Substitutions in a nanobody designed against a nucleotidyltransferase

The target is a nucleotidyltransferase, or possibly one domain of it: MSRDYRLYLEDIQISCRKLLRYAENLDFDLFASDEVFHDAVVYNLVVLGEAAKQVPPHIRKRYPEVQWRKIAGLRDISVHRYFSLDEEIIWDILQNEVRPLLDKLDQIMDEEEND

The starting nanobody (VHH) is: EVQLVESGGGLVQPGGSLRLSCAASGFTFDFYALSWVRQAPGKGLEWIGRILLFGFTDYNPSLKSLVTISRDNSKNTLYLQMNSLRAEDTATYYCARNRPGGKGGEENALTTLDYWGQGTTVTVSS

Predicted starting complex, target first:
């Protein structure tokens, strides 16, 4: 039973690692102008949000310091079309939110491993 | 227009606790990191910490054990909880908005702040 939710946590970790790899070679101008990089970033944010949506309530309650609902809201980025969302905000998420999230997920996985 | 209004300051005894609030308006609160900064009388600005969009926090290492930053996106409000207050914590406390994409934390934290509140004064006195 508890094994299934760990797969969703792993999916979040995988998306974070991909996003961090992409960010190593980007600046804002390249992100905003290169369709391939932009779409890859947006796609991985959507995948990350979908995985976060699947994290069960008891895990979300155990780690309330994480804004799970805000993260899951990334799933809707394609519904609102990323052209209508501020490119600076997407860039800010890539630059400032992904690494802390990955570090937190690594901590959570360690703690849940002894469950 | 971007506005940040601090409240909750006042006189508190040493060892006491206090929670400051910062009411935000004029921008989409949920999409910005936010910081607390303080200035003791006759001293320079000291960055306290910030809270990110997803709720993660960065703190000045010297203050980390004394403060907790939180946010309530439904009320557009940033909070600073301070515990075990000392006379040296007497200061004017400001909330400020972080510019998107700025590298927060540490030595450059103040240069990433684009809008500031007017401040609220906390006096720790016996």
């Amino acid at each position: 039973m508890s094994r299934d939710y760990r797969l969703y946590l792993e999916d979040i970790q995988i998306s974070c690692r991909k996003l961090l790899r992409y960010a190593e070679n980007l600046d804002f101008d390249l992100f905003a102008s290169d369709e391939v990089f932009h779409d890859a970033v947006v796609y991985n944010l959507v995948v990350l949000g979908e995985a976060a949506k699947q994290v069960p309530p008891h895990i979300r309650k155990r780690y309330p310091e994480v804004q799970w609902r805000k993260i899951a809201g990334l799933r809707d980025i394609s519904v609102h079309r990323y052209f209508s969302l501020d490119e600076e905000i997407i860039w800010d998420i890539l630059q400032n939110e992904v690494r802390p999230l990955l570090d937190k997920l690594d901590q959570i996985m360690d703690e849940e491993e002894n469950d | 227009e971007v506005q940040l209004v601090e409240s909750g300051g006042g006189l508190v005894q040493p060892g006491g606790s206090l929670r400051l609030s910062c009411a935000a308006s004029g921008f989409t609160f949920d999409f910005y990191a936010l910081s607390w900064v303080r200035q003791a009388p006759g001293k320079g600005l000291e960055w306290i910490g910030r809270i990110l969009l997803f709720g993660f926090t960065d703190y000045n290492p010297s203050l980390k054990s004394l403060v907790t930053i939180s946010r309530d996106n439904s009320k557009n409000t940033l909070y600073l909880q301070m515990n075990s207050l000392r006379a040296e914590d007497t200061a004017t406390y400001y909330c400020a908005r972080n510019r998107p994409g700025g590298k927060g934390g540490e030595e450059n934290a103040l240069t990433t702040l684009d809008y500031w509140g007017q401040g609220t004064t906390v006096t720790v006195s016996s």

The site is mostly helical. On the target, the hydrophobic residues Ile71, Leu74, Ile89, Ile93 and Leu101 lie alongside charged and polar ones such as Lys70, Asp92, Asn96 and Glu97, with a loop contributing Glu65 to Gln67. The nanobody's CDR1 sits by Lys70 and Ile89, CDR2 covers much of the hydrophobic surface, and CDR3 runs along the helix from Glu88 to Asn96. Numbering is sequential along each chain and follows no antibody scheme.

All structures and changes in binding here are computed, not measured. Each candidate is compared with the parent sequence, meaning the best design up to that point.

G104Y, in CDR3, is predicted to bind better. The glycine only grazes target Asn96, whereas the tyrosine packs against it, makes a backbone hydrogen bond to it and also hydrogen bonds to target Asp92. Binder Gly101 gains a backbone hydrogen bond to target Trp91 as well, suggesting that the loop settles more closely along the helix. This candidate becomes the parent sequence.

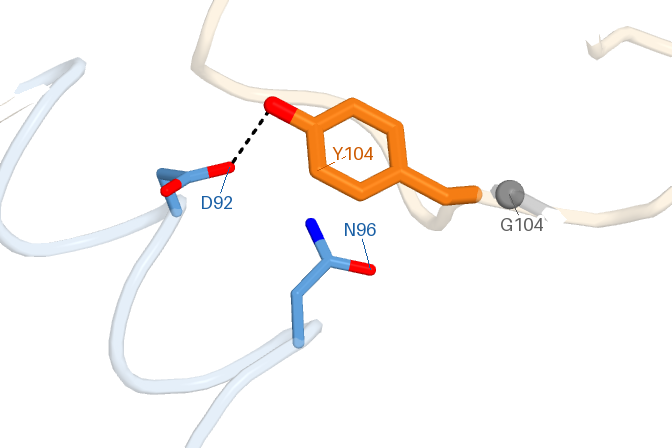
G104Y, with the old residue in gray, the new side chain in orange and target Asp92 and Asn96 in blue. The close-ups each come from a single predicted structure, whose polar contacts are dashed; only those that persist from model to model count as bonds in the text.

F31V/F54Y is strongly disfavored by the calculation. In the parent, Phe31 of CDR1 rests on target Lys70, Phe83 and Ile89. Phe54 of CDR2 lies against target Lys70, Ile71, Leu74, Ile93 and Glu97, while its backbone hydrogen bonds to Gln67 and Glu97. The candidate cannot be placed reliably, so its contacts are unknown. A hydroxyl may be unwelcome among those hydrophobic residues, but either substitution could be responsible, and neither is kept.

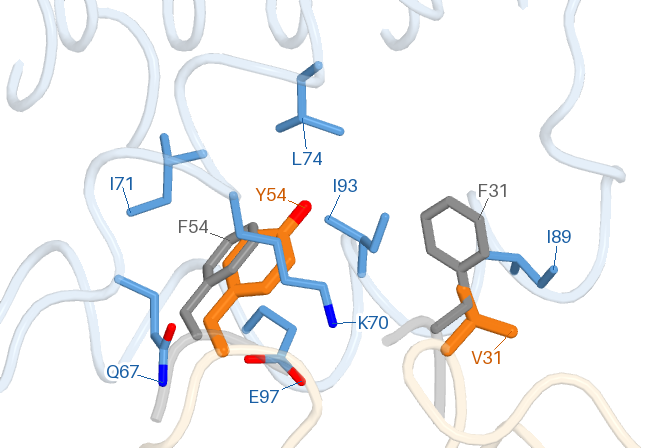
F31V/F54Y, with target residues including Lys70, Ile71, Leu74, Ile89 and Ile93.

With G55K in CDR2, predicted binding is greatly reduced. Gly55 makes only glancing contact with Glu65 and Gln67 in the target loop, and the lysine version yields no trustworthy complex. One might expect lysine to pair with Glu65, but there may be too little room, or CDR2 may need a backbone shape that glycine adopts most easily. The glycine stays.

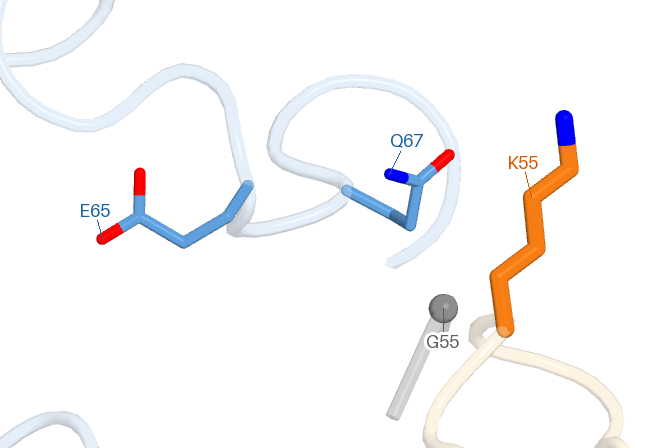
G55K beside target Glu65 and Gln67.

G55R/G101L is predicted to bind far worse and is dropped. It replaces both the CDR2 glycine and the CDR3 glycine whose backbone bonds to target Trp91. There is no dependable model of the new contacts. Given G55K, arginine could be enough to explain the loss, so the effect of leucine remains open.

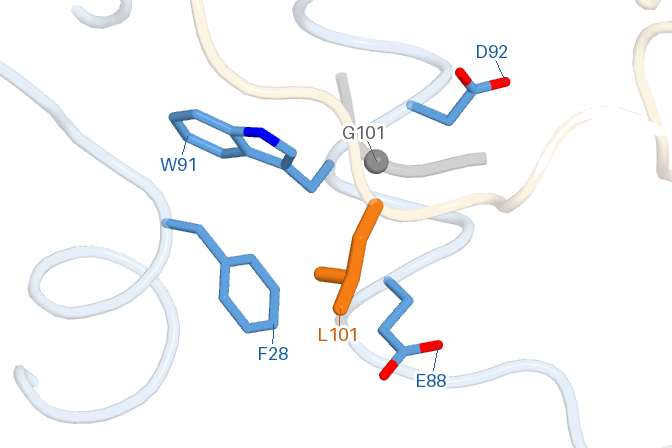
G101L, with target Phe28, Glu88, Trp91 and Asp92.

G102V, in CDR3, is expected to help and is carried forward. Glycine and valine both make a backbone hydrogen bond to target Asn96, so the contacts do not explain the gain. Possibly the branched side chain restricts a flexible loop to shapes that suit the helix.

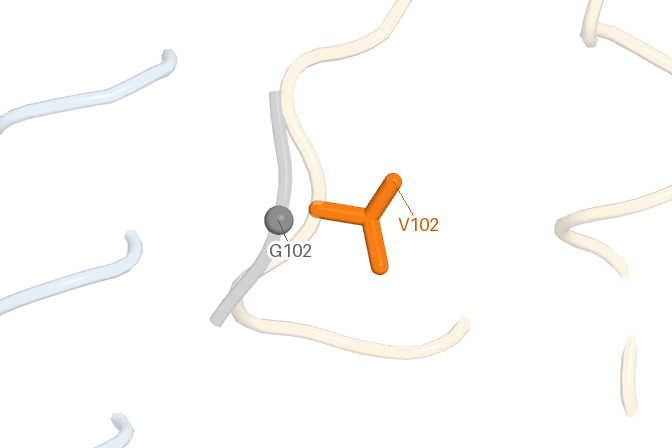
G102V, with no target residue near enough to be drawn.

The modelled interaction gets much weaker with V102Y. Tyrosine lies against target Asn96, but the backbone hydrogen bond to that residue disappears, as does the one from binder Gly101 to target Trp91. The larger side chain appears to displace the loop, and its packing is a poor trade for those bonds. Val102 remains.

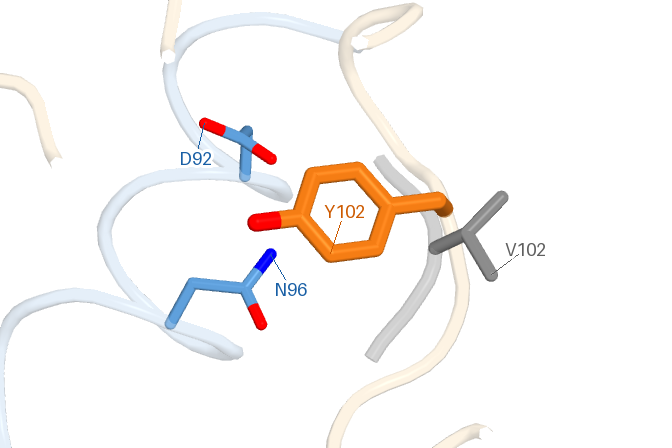
V102Y next to target Asp92 and Asn96.

F54D/K103H is expected to hurt badly, and the parent sequence stands. Binder Phe54 sits in the hydrophobic patch, while Lys103 of CDR3 merely brushes target Gln95 and Asn96. No convincing bound arrangement emerges for the candidate. Putting a carboxylate where a ring meets target Ile71, Leu74 and Ile93 is the likelier problem, since burying a charge is costly, though the pair does not isolate it.

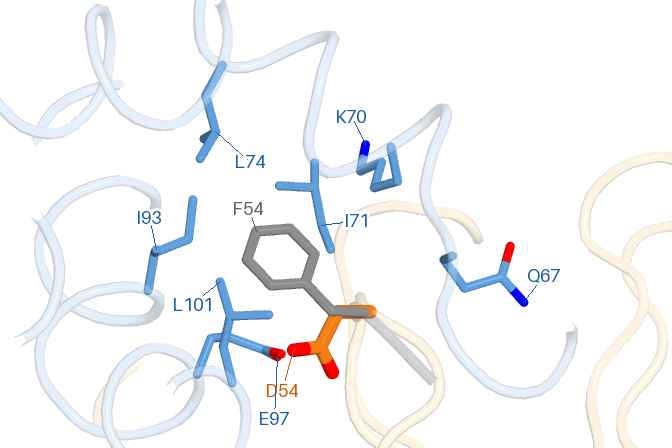
F54D laid onto the parent's pose, with target residues including Ile71, Leu74, Ile93 and Glu97.

Predicted binding is improved by F31D/L53I. Binder Phe31 simply packs against target Lys70 and Ile89, whereas Asp31 forms a salt bridge with the lysine and still touches Ile89. In CDR2, Ile53 keeps the leucine's packing and backbone hydrogen bond with target Glu97, but contacts Lys70 in place of Ile93. Binder Tyr32 also comes to rest on target Ile89, and framework Asn73 gains a hydrogen bond to target Gln67. Charge pairing is an appealing explanation, but the credit cannot be divided between the substitutions. Both enter the parent sequence.

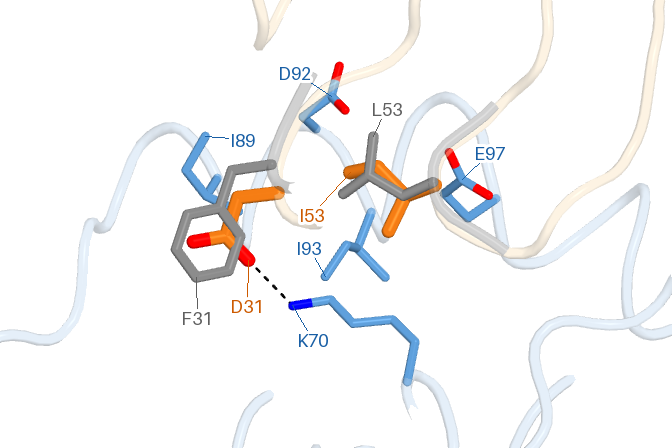
F31D/L53I, with target Lys70, Ile89, Asp92, Ile93 and Glu97.

Y104F leaves predicted binding about the same. Removing the hydroxyl removes the hydrogen bond to target Asp92, while the packing and backbone bond at Asn96 persist. This suggests that the benefit of G104Y owes more to the ring and the backbone placement than to the hydroxyl. The parent keeps tyrosine.

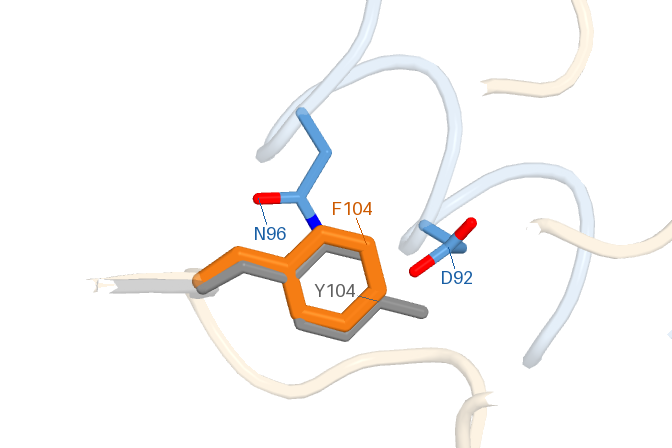
Y104F beside target Asp92 and Asn96.

The calculation heavily disfavors Y32R/G55M, which is set aside. In CDR1, arginine gives up most of the tyrosine's contact with target Ile89, while Met55 packs against target Gln67, which glycine hardly reaches. Binder Asp30 and Ile53 also lose their packing with target Lys70, and Asp31 loses Ile89, as though both loops have shifted. The result fits a preference for glycine at position 55, although Arg32 may contribute.

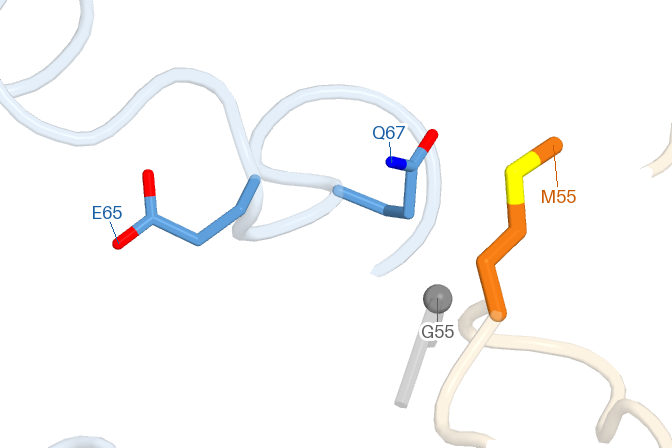
G55M, with target Glu65 and Gln67.

F54M/G101F is predicted to bind much worse. Met54 preserves the backbone hydrogen bonds but loses the ring's contacts with target Lys70, Leu74 and Ile93. Phe101 packs against target Phe28, Glu88 and Trp91, at the price of the glycine's backbone bonds to Trp91 and Asp92. Binder Phe56 also loses target Val66, and binder Pro100 loses target Ile89 and Asp92. With losses in both loops, neither substitution can take the blame alone, and both are discarded.

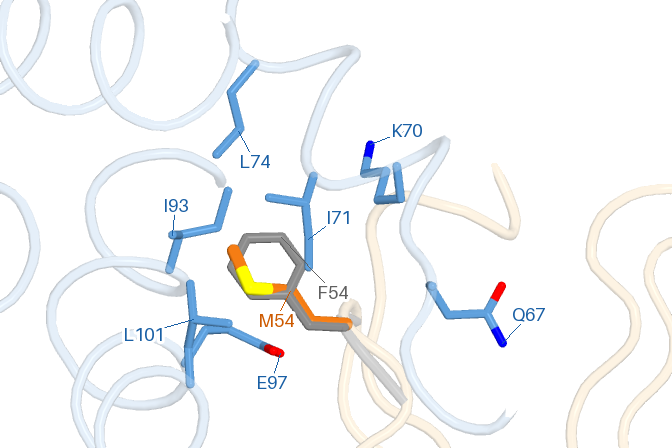
F54M among target residues including Lys70, Ile71, Leu74, Ile93 and Leu101.

Y32Q makes little difference to the modelled interaction and is not adopted. Tyrosine leans on target Ile89 and glutamine scarcely touches it, so that contact seems dispensable. This points toward methionine as the trouble in Y32R/G55M, with the caveat that glutamine does not test arginine's positive charge.

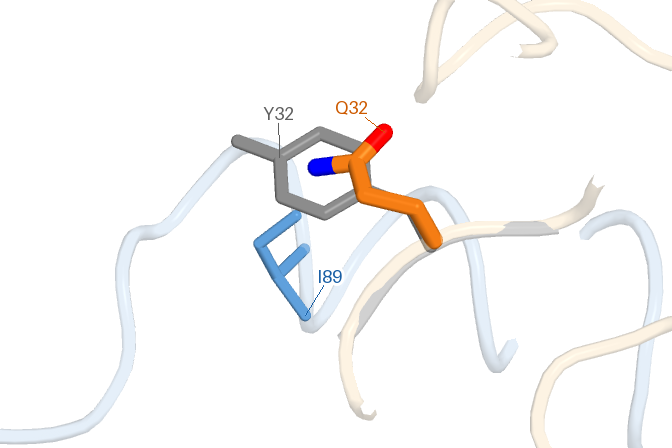
Y32Q near target Ile89.

With F56V in CDR2, predicted binding is essentially unchanged. Valine still meets target Pro100 and Lys104, but lacks the ring's contacts with Val66 and Leu101. Elsewhere, binder Arg71 picks up target Gln67 and binder Tyr32 leaves target Ile89. Either the full ring is unnecessary or the new contact compensates. The parent retains Phe56.

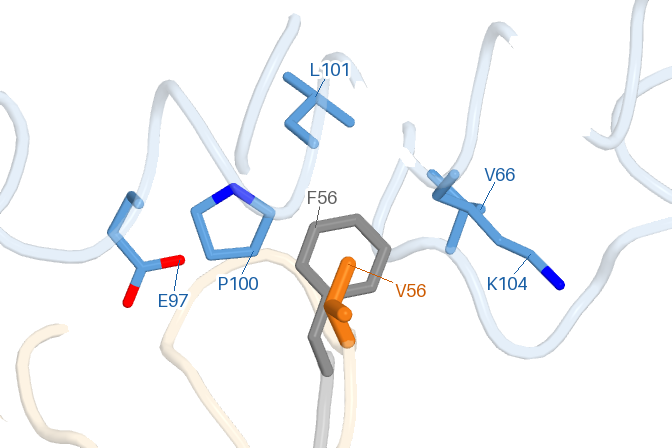
F56V, with target Val66, Glu97, Pro100, Leu101 and Lys104.

K103T is expected neither to help nor to hurt, so Lys103 stays. Threonine hydrogen bonds to target Gln95, which lysine only skims, but a bond at the edge of an interface may just replace one to water. This tolerance adds to the suspicion on Asp54 in F54D/K103H, though histidine is not tested alone.

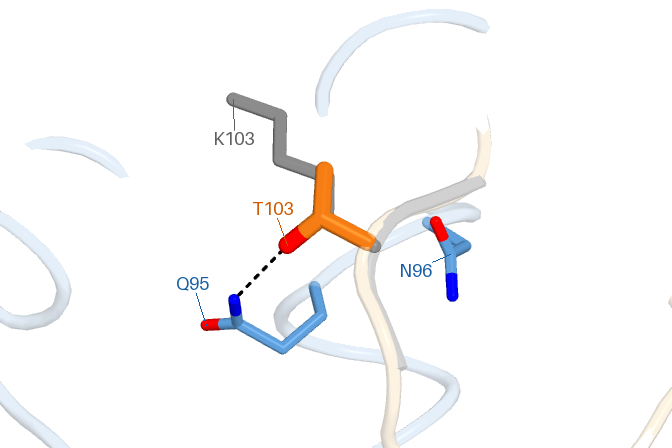
K103T beside target Gln95 and Asn96.

P100L, in CDR3, is predicted to bind about as well as the parent and is not taken up. Leucine covers the same target residues as proline: Glu88, Ile89 and Asp92. The hydrogen bonds from binder Gly101 to target Trp91 and from binder Tyr104 to target Asp92 are lost, along with binder Tyr32's packing, suggesting that none of these is essential.

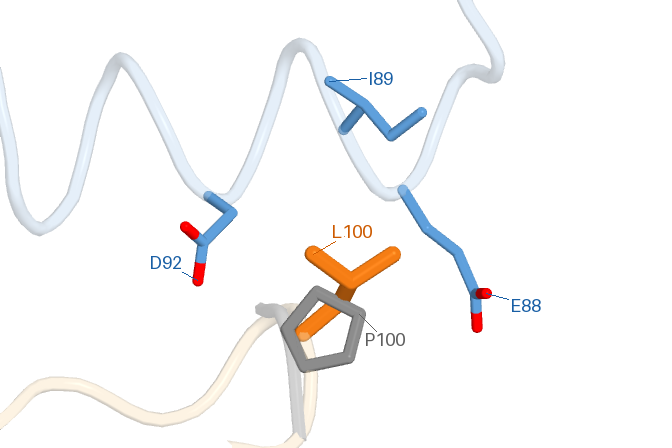
P100L, with target Glu88, Ile89 and Asp92.

The best design of the series carries F31D/L53I/G102V/G104Y. It is predicted to bind far better than the start, with a confidently modelled interface. Its sequence is: EVQLVESGGGLVQPGGSLRLSCAASGFTFDDYALSWVRQAPGKGLEWIGRILIFGFTDYNPSLKSLVTISRDNSKNTLYLQMNSLRAEDTATYYCARNRPGVKYGEENALTTLDYWGQGTTVTVSS

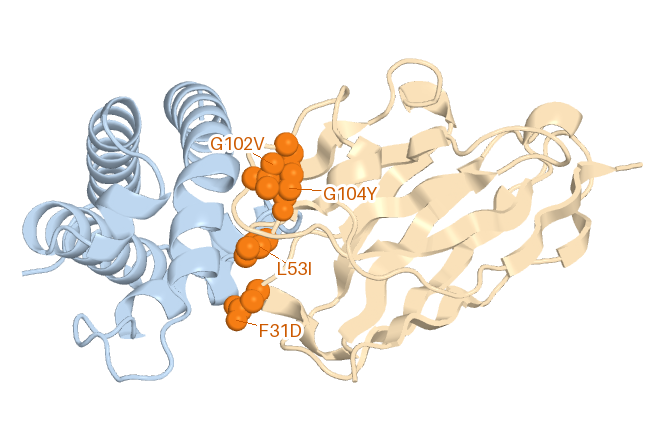
The whole final complex, with the target in pale blue, the binder in pale orange and the side chains of F31D/L53I/G102V/G104Y as orange spheres.

For this target, the predictions favor a CDR2 that sets Phe54 against the hydrophobic patch of target Ile71, Leu74, Ile93 and Leu101, with backbone hydrogen bonds to Gln67 and Glu97. Nearby, they favor acidic Asp31 and branched, hydrophobic Ile53 as a pair around target Lys70. In CDR3, they favor a compact valine at 102 and an aromatic ring at 104, with the backbone bonded along the target helix at Asp92 and Asn96. Binder positions 32, 56, 100 and 103 each tolerate the substitution tried there alone.

The calculations argue against long side chains in place of binder Gly55 and against a bulky ring at 102. Binder Phe54 and Gly101 also look best left alone, though that evidence comes only from paired substitutions. Above all, they disfavor extra bulk that gains side-chain contact at the expense of CDR3's backbone hydrogen bonding to the helix.